Substitutions in a minibinder against PhoU

The starting design was a minibinder of 74 residues whose three helices lay against a largely helical surface of PhoU, the phosphate-specific transport system accessory protein from an Acidimicrobiia bacterium. All structures and binding effects described here were predicted by computer, and none was measured in a laboratory.

Target sequence: MDIGEPARPVRRAYTGELQAIGELVAQLFALVSESIAAATETFLTGDREMARAVVGRDEEIDELEDRIEQAIERTMLFQAPVAGDFRRLVAALRIVPELERSGDLAEHIASRAARGLGTGLPPVVRGIVQELGDRVAAMWREAADAFEVGDAAAAARIDEADDVVNHLHHRLWDEVAAADLPAVTAMEMALVARFYERLGDHAVHIAERVGVVR

Starting binder sequence: MSDDDSSSEDERIVIERARIFLDQSDGDDDGDDSNREFRRLADELKRRGLSNEELLRRFKRAVDIVEERRERER

Folding the sequences together gives this model.
Amino acid sequence: MDIGEPARPVRRAYTGELQAIGELVAQLFALVSESIAAATETFLTGDREMARAVVGRDEEIDELEDRIEQAIERTMLFQAPVAGDFRRLVAALRIVPELERSGDLAEHIASRAARGLGTGLPPVVRGIVQELGDRVAAMWREAADAFEVGDAAAAARIDEADDVVNHLHHRLWDEVAAADLPAVTAMEMALVARFYERLGDHAVHIAERVGVVR
Amino acid sequence: MSDDDSSSEDERIVIERARIFLDQSDGDDDGDDSNREFRRLADELKRRGLSNEELLRRFKRAVDIVEERRERER
């Protein structure tokens, strides 16, 4: 070759860094998705040990977020990423805080499960929580898959699913308000309803950012 | 007059709890149990005969107000 290729070792390290960042983001997706599903399960079953495990995962999520952000910052500072790679890194910087916040929401649900909030609720309220959890978990699984393969069509499906979550969120408020619950329990359930609504919002935002990178 | 003062204080407490609620619901803060004033207010309102529906309606309105303020400040 006419040019010696002095950038070959640097280009290989650069590509490896981009791949490593992508793998860390996928790990964070999996961890948050698992936390969401487990938080709903423990909320309805009252399994305190599982609830504490979800709560304990928050530190791992925070550490993974820090690692990803530091890796992106280092890549931007030392590798001067070009147009498409730069856009991917910026998208990841916008997605990662959404993932961390969603982990916090799952932890908030699980901490309330650990205190027994989900036990003793009327069947209609428990049924809505179950459906919210199922739909949010499905949205999050689809958002994770979309990140892996760049599925632009996923954003529209996730947005439609979020409409159902928002409807269930309002239904949950109404049923909690109509139930003869202690005031503190009713207020805590309003918060749980909001946590699920926010989880849906985060999935939509993430899916939108994945679609734009294409 | 004194009813007006108590109502204004109650409204401030509900607004502050709504602020904490939104921070918690955004995942920004898993704060300590700093809602003692709100718990006392909720108990007092229930003693006055307010239903859970009325309590949650007041709380939901406060959340909407705080949320609108946060959006205008962005």

On the binder's third helix, L55, L56, F59 and K60 covered a hydrophobic patch around target W173 and M187. The second helix rested on target A183, V184 and M187, and the first placed F21 against target A190, L191 and R194. Binder D26 and E67 formed salt bridges with target R198 and R194, respectively. Each variant was made from the best design so far, called the parent, and compared with it.

The first variant combined G27→R, at a loop glycine that grazed target D104, L105 and H108, with F38→M, at a second-helix ring lying on target M187. Predicted binding was about the same. R27 found no lasting partner, while M38 touched target M187 and L191, suggesting that a flexible hydrophobic chain could stand in for the ring. Neither substitution was kept.

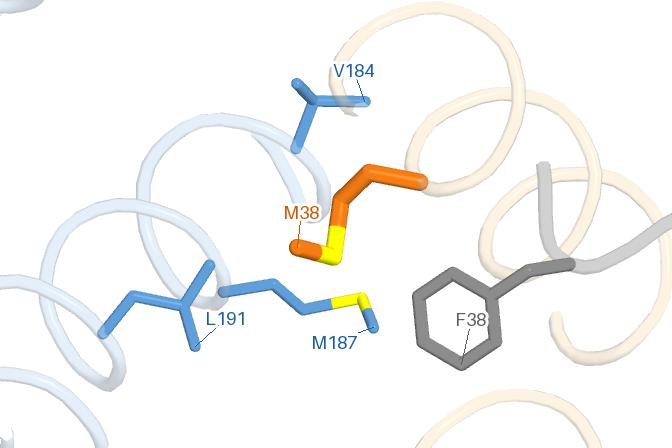
F38→M near target V184, M187 and L191, with the old binder laid onto the new pose, the old side chain gray, the new one orange and target residues blue. In every panel, a dashed line is a polar contact in that particular model; the text follows the consensus of the predictions, so the two can differ.

F59→L and K60→S changed neighbours on the third helix, both of which touched target W173, with F59 also reaching M187. This variant was neither a better nor a poorer predicted binder, and the parent stayed. The smaller side chains kept the same partners, which may explain the tolerance.

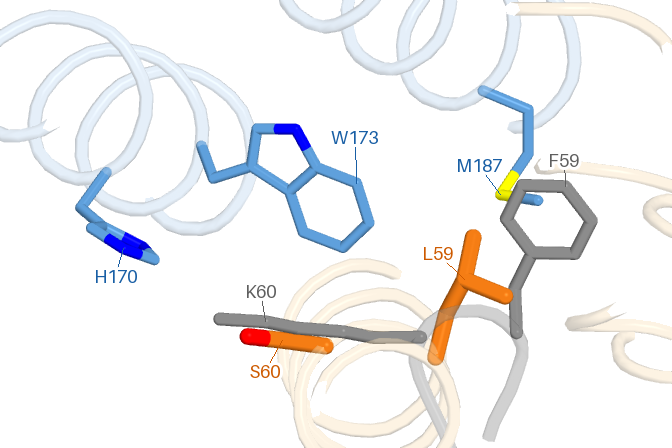
F59→L and K60→S beside target H170, W173 and M187.

Next, A42→K replaced a second-helix alanine just within reach of target A183, and E67→F replaced the glutamate paired with target R194. The variant was predicted to bind more weakly and could not be placed reliably on the target. Phenylalanine cannot form a salt bridge, and lysine may have crowded a nonpolar spot, so either could have been responsible.

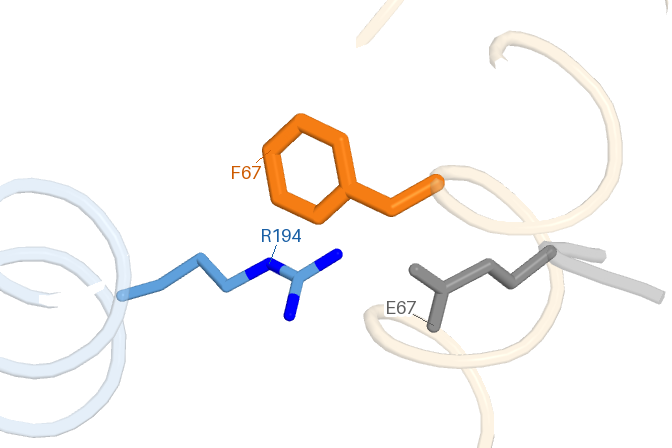
E67→F beside target R194.

D28→E lengthened a loop residue with no stable target contact, while E53→V altered a third-helix residue resting on target A177. The result was a poorer predicted binder with no well-defined binding arrangement. Valine's branched side chain is less suited to a helix than glutamate's, though no contacts were available to establish a cause.

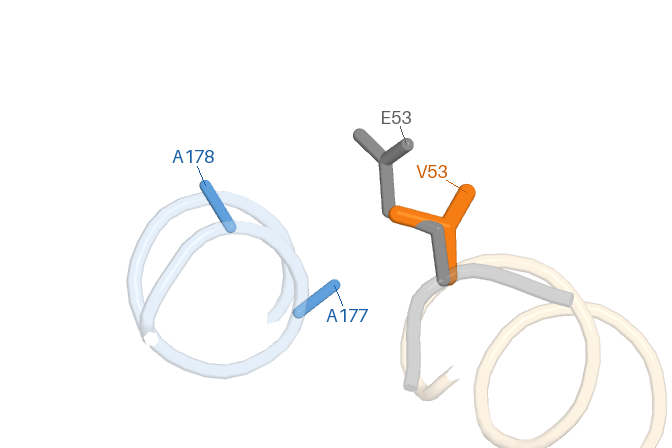
E53→V near target A177 and A178.

F21→Y added a hydroxyl to the ring lying against target A190, L191 and R194, and K60→I replaced the lysine on target W173. Predicted binding hardly changed, and the parent was retained. The binder did shift, however: Y21 hydrogen-bonded to target E188 and touched L191, while I60 met target A190. Binder R74 also approached target R101, so repulsion may have offset any gain.

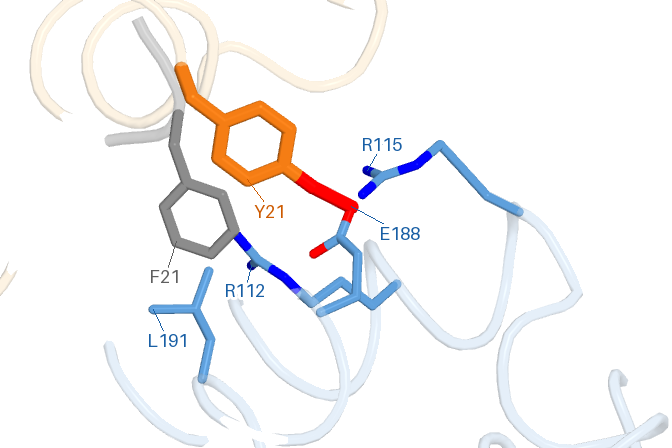
F21→Y among target R112, R115, E188 and L191, with the old binder laid onto the new pose.

N52→H and E53→N came together near the start of the third helix, where N52 hydrogen-bonded to the backbone of target L181 and E53 touched target A177. This pair was predicted to bind more weakly, and its placement was uncertain. A hydrogen bond to backbone demands precise geometry, which the bulkier histidine may have failed to supply.

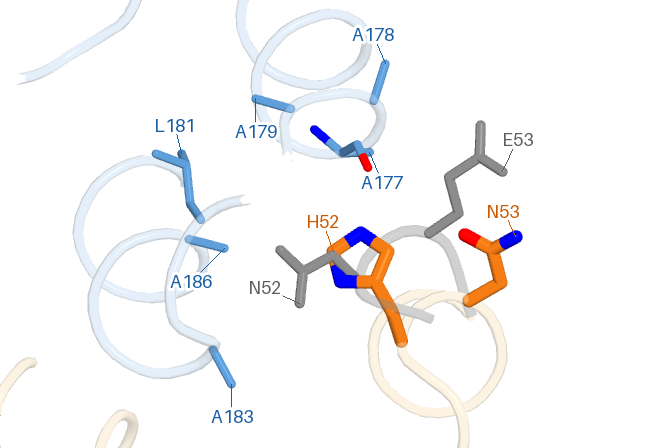
N52→H and E53→N near target A177, L181 and A186, with the variant laid onto the parent's pose.

Q24→E put a charge on a first-helix residue that brushed target H108, R112, L191 and F195, and E53→L replaced the glutamate on target A177. A poorer predicted binder resulted, without a dependable model of the complex. A charge beside the hydrophobic L191 and F195 could have been costly, as could the loss of E53.

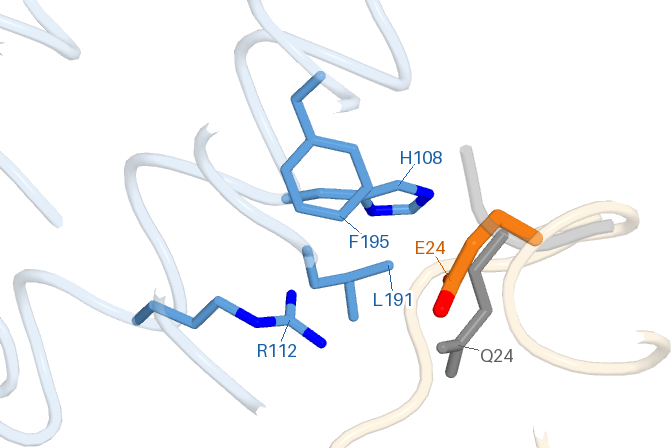
Q24→E near target H108, R112, L191 and F195, with the variant laid onto the parent's pose.

E53→L was then paired with E67→M, exchanging the glutamates at target A177 and R194 for hydrophobic residues. The variant was predicted to bind more weakly and had no clear position on the target. Like phenylalanine, methionine at position 67 could not balance the arginine's charge, a plausible contributor to the loss.

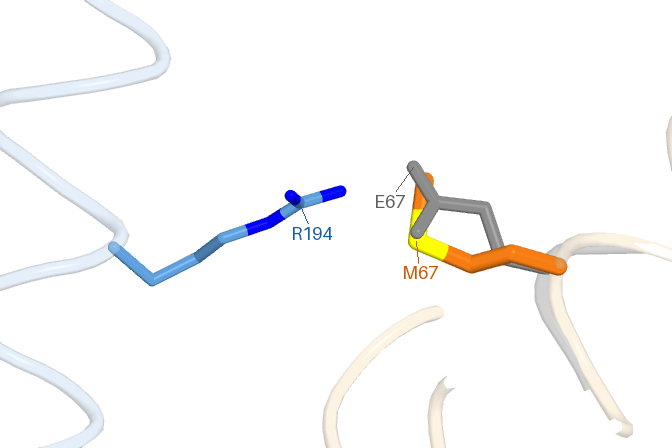
E67→M beside target R194, with the variant laid onto the parent's pose.

Q24→E, at the glutamine loosely touching the target around H108 and L191, returned alongside L55→Q, which replaced a leucine on target M187. This too was a poorer predicted binder, with its docking unresolved. A polar amide probably suited the methionine less well than leucine did, although Q24→E had now appeared in both this setback and an earlier one. The starting design remained the parent.

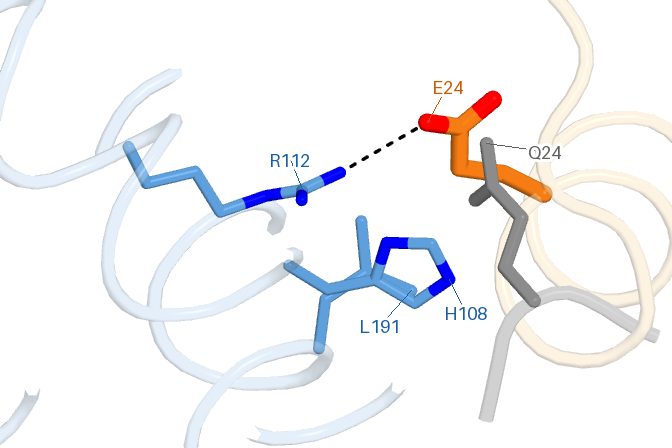
Q24→E near target H108, R112 and L191.

L56→M changed the leucine nestled among target W173, V176, A177, A186 and M187, and K60→I again replaced the lysine on W173. This variant was predicted to bind far more tightly and became the parent. The binder shifted, with M56 trading target M187 for A190 and I60 spanning target W173, A190, L191 and R194. Binder F21 now met target R112 and E188, while binder R17 came near the like-charged target R115. Flexible methionine and nonpolar isoleucine probably fitted the hydrophobic patch more fully. K60→I had brought no gain alongside F21→Y, and L56→M was never tried alone, so the credit belonged to the pair.

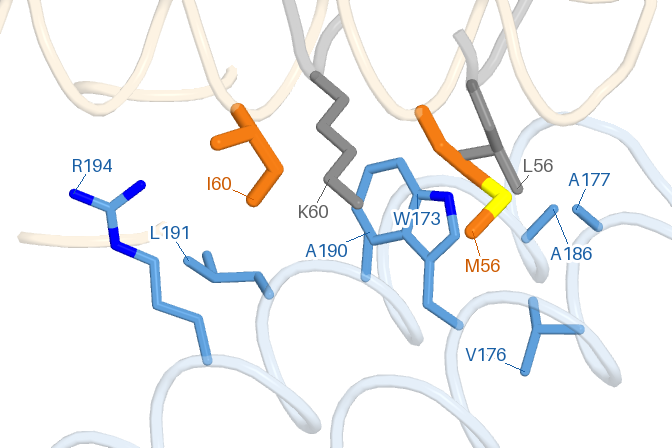
L56→M and K60→I against target W173, V176, A177, A186, A190, L191 and R194.

D26→E and E67→D altered length while preserving charge. In the new parent, D26 only skimmed target V55, S111 and R115, whereas E67 formed salt bridges with target R194 and R198. The variant was predicted to bind about as tightly and was not carried forward. E26 had no steady partner and D67 kept the salt bridges, suggesting that charge mattered more than reach at position 67.

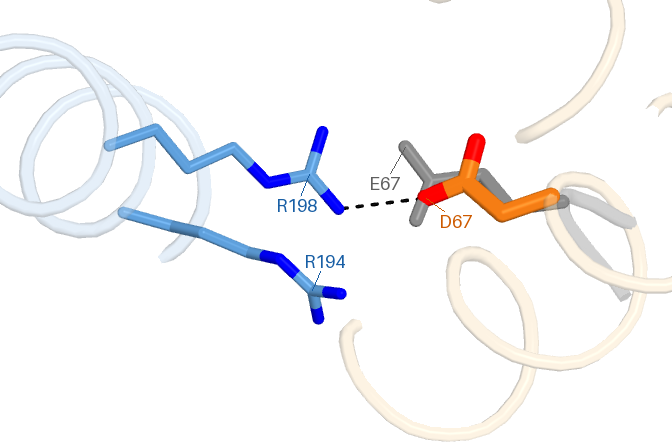
E67→D beside target R194 and R198.

A42→Y and E53→F introduced aromatic rings. A42 had lightly touched target A183, V184 and M187, while E53 had hydrogen-bonded to target W173 and rested on it and A177, close to the like-charged D174. The variant was a far poorer predicted binder. Y42 lay against target A183 and M187, and F53 against W173 and A177, but the hydrogen bond was gone. Binder F21 also lost its packing with target R112, as did binder F38 with target V184. The added bulk may have disturbed the fit across the interface.

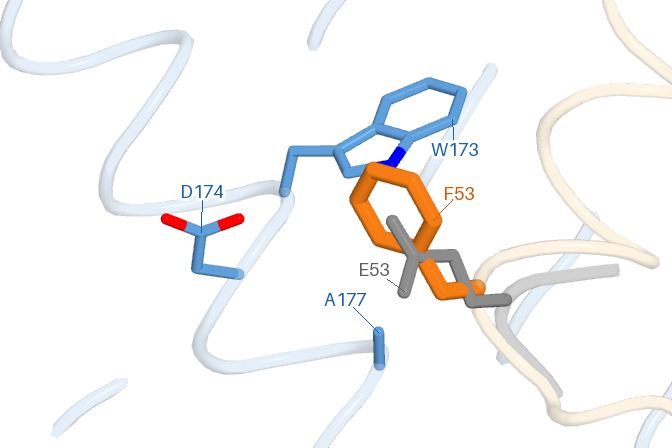
E53→F near target W173, D174 and A177.

F21→H replaced a residue that touched target R112, E188 and L191 and made a backbone hydrogen bond with R112, while L55→I reshaped the side chain on target M187. Together they gave a better predicted binder, which became the parent. H21 hydrogen-bonded to target R112 and E188, and I55 stayed on M187. Binder A42 settled against target A183 and V184, and binder R17 no longer sat near target R115, although binder E53 lost its hold on target W173. Histidine's compact polar ring plausibly suited its charged neighbours, but its effect was not separated from that of I55.

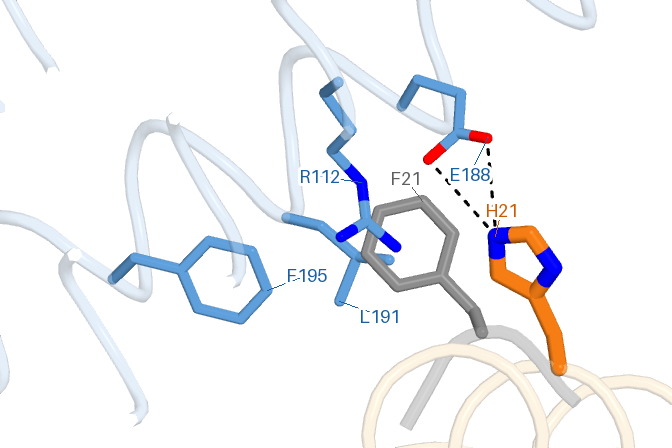
F21→H among target R112, E188, L191 and F195.

R17→A removed a first-helix arginine that had no lasting target contact, and F59→L trimmed the side chain on target M187 and L191. The variant was predicted to bind more tightly, and both substitutions were carried forward. A17 grazed target M187, and L59 kept the old partners. Binder H21 gave up its hydrogen bond to target E188 and leaned on L191 and F195, while binder N35 reached target R115. Smaller side chains may have let the surfaces settle together, but F59→L had earlier been part of a neutral pair, and the contacts did not single out a cause.

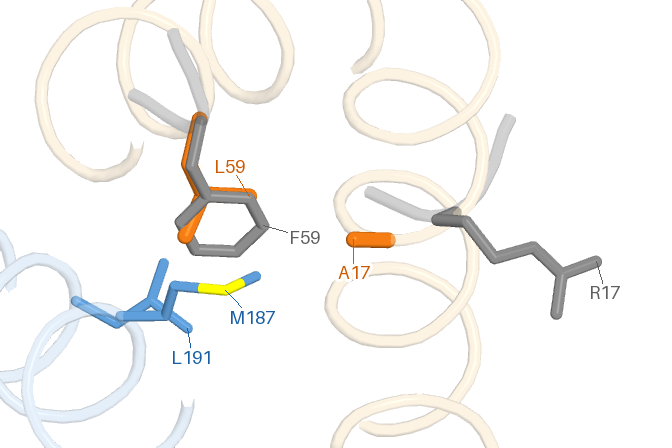
F59→L and R17→A near target M187 and L191.

F38→P and R39→K changed the second helix, where F38 covered target V184, M187 and E188 and R39 touched V184. This variant was predicted to bind more weakly and was set aside. K39 held on to target V184, but P38 scarcely reached it, and binder A42 lost contact with target M187. Proline was the likelier cause, since it offers little packing surface and lacks the backbone hydrogen that helps hold a helix together.

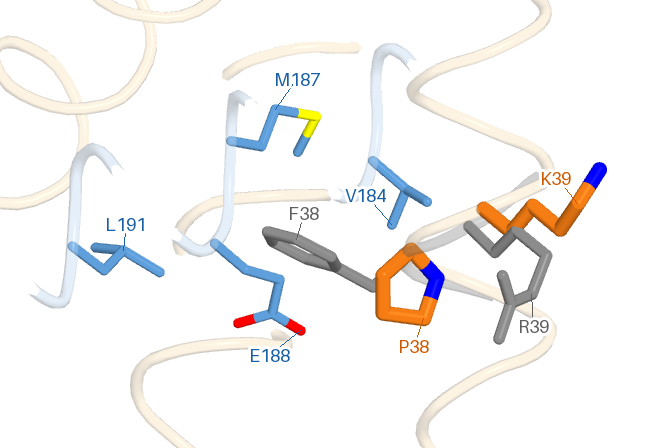
F38→P and R39→K beside target V184, M187, E188 and L191.

The best design overall carried R17→A, F21→H, L55→I, L56→M, F59→L and K60→I. It was predicted to bind far more tightly than the starting design, and its interface was modelled with confidence.

Final binder sequence: MSDDDSSSEDERIVIEAARIHLDQSDGDDDGDDSNREFRRLADELKRRGLSNEEIMRRLIRAVDIVEERRERER

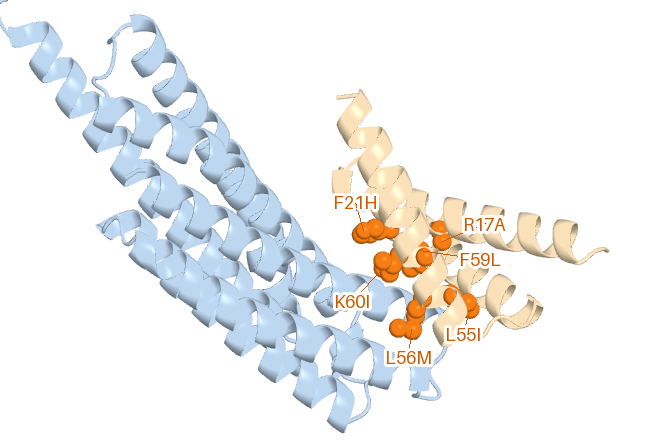
The whole final complex, with the target pale blue, the binder pale orange and the side chains that differ from the start as orange spheres.

For this target, the predictions favored a hydrophobic face on the binder's third helix. M56 and I60 together covered the region around target W173 and A190, with I55 and L59 on M187. Polar contacts bordered that face: binder N52 bonded to the backbone of target L181, H21 to target R112 and S25 to target H108. Binder D64 paired with target R194, and either acidic residue at position 67 could pair with R194 and R198. On the second helix, the predictions favored a substantial hydrophobic side chain at position 38 and a small alanine at 42.

They disfavored variants with proline at binder position 38, large residues at 42, histidine at 52, glutamine at 55, glutamate at 24 or hydrophobic residues at 67, as well as every variant that replaced E53. Because the substitutions always came in pairs, each of these cautions remained an inference about the single position.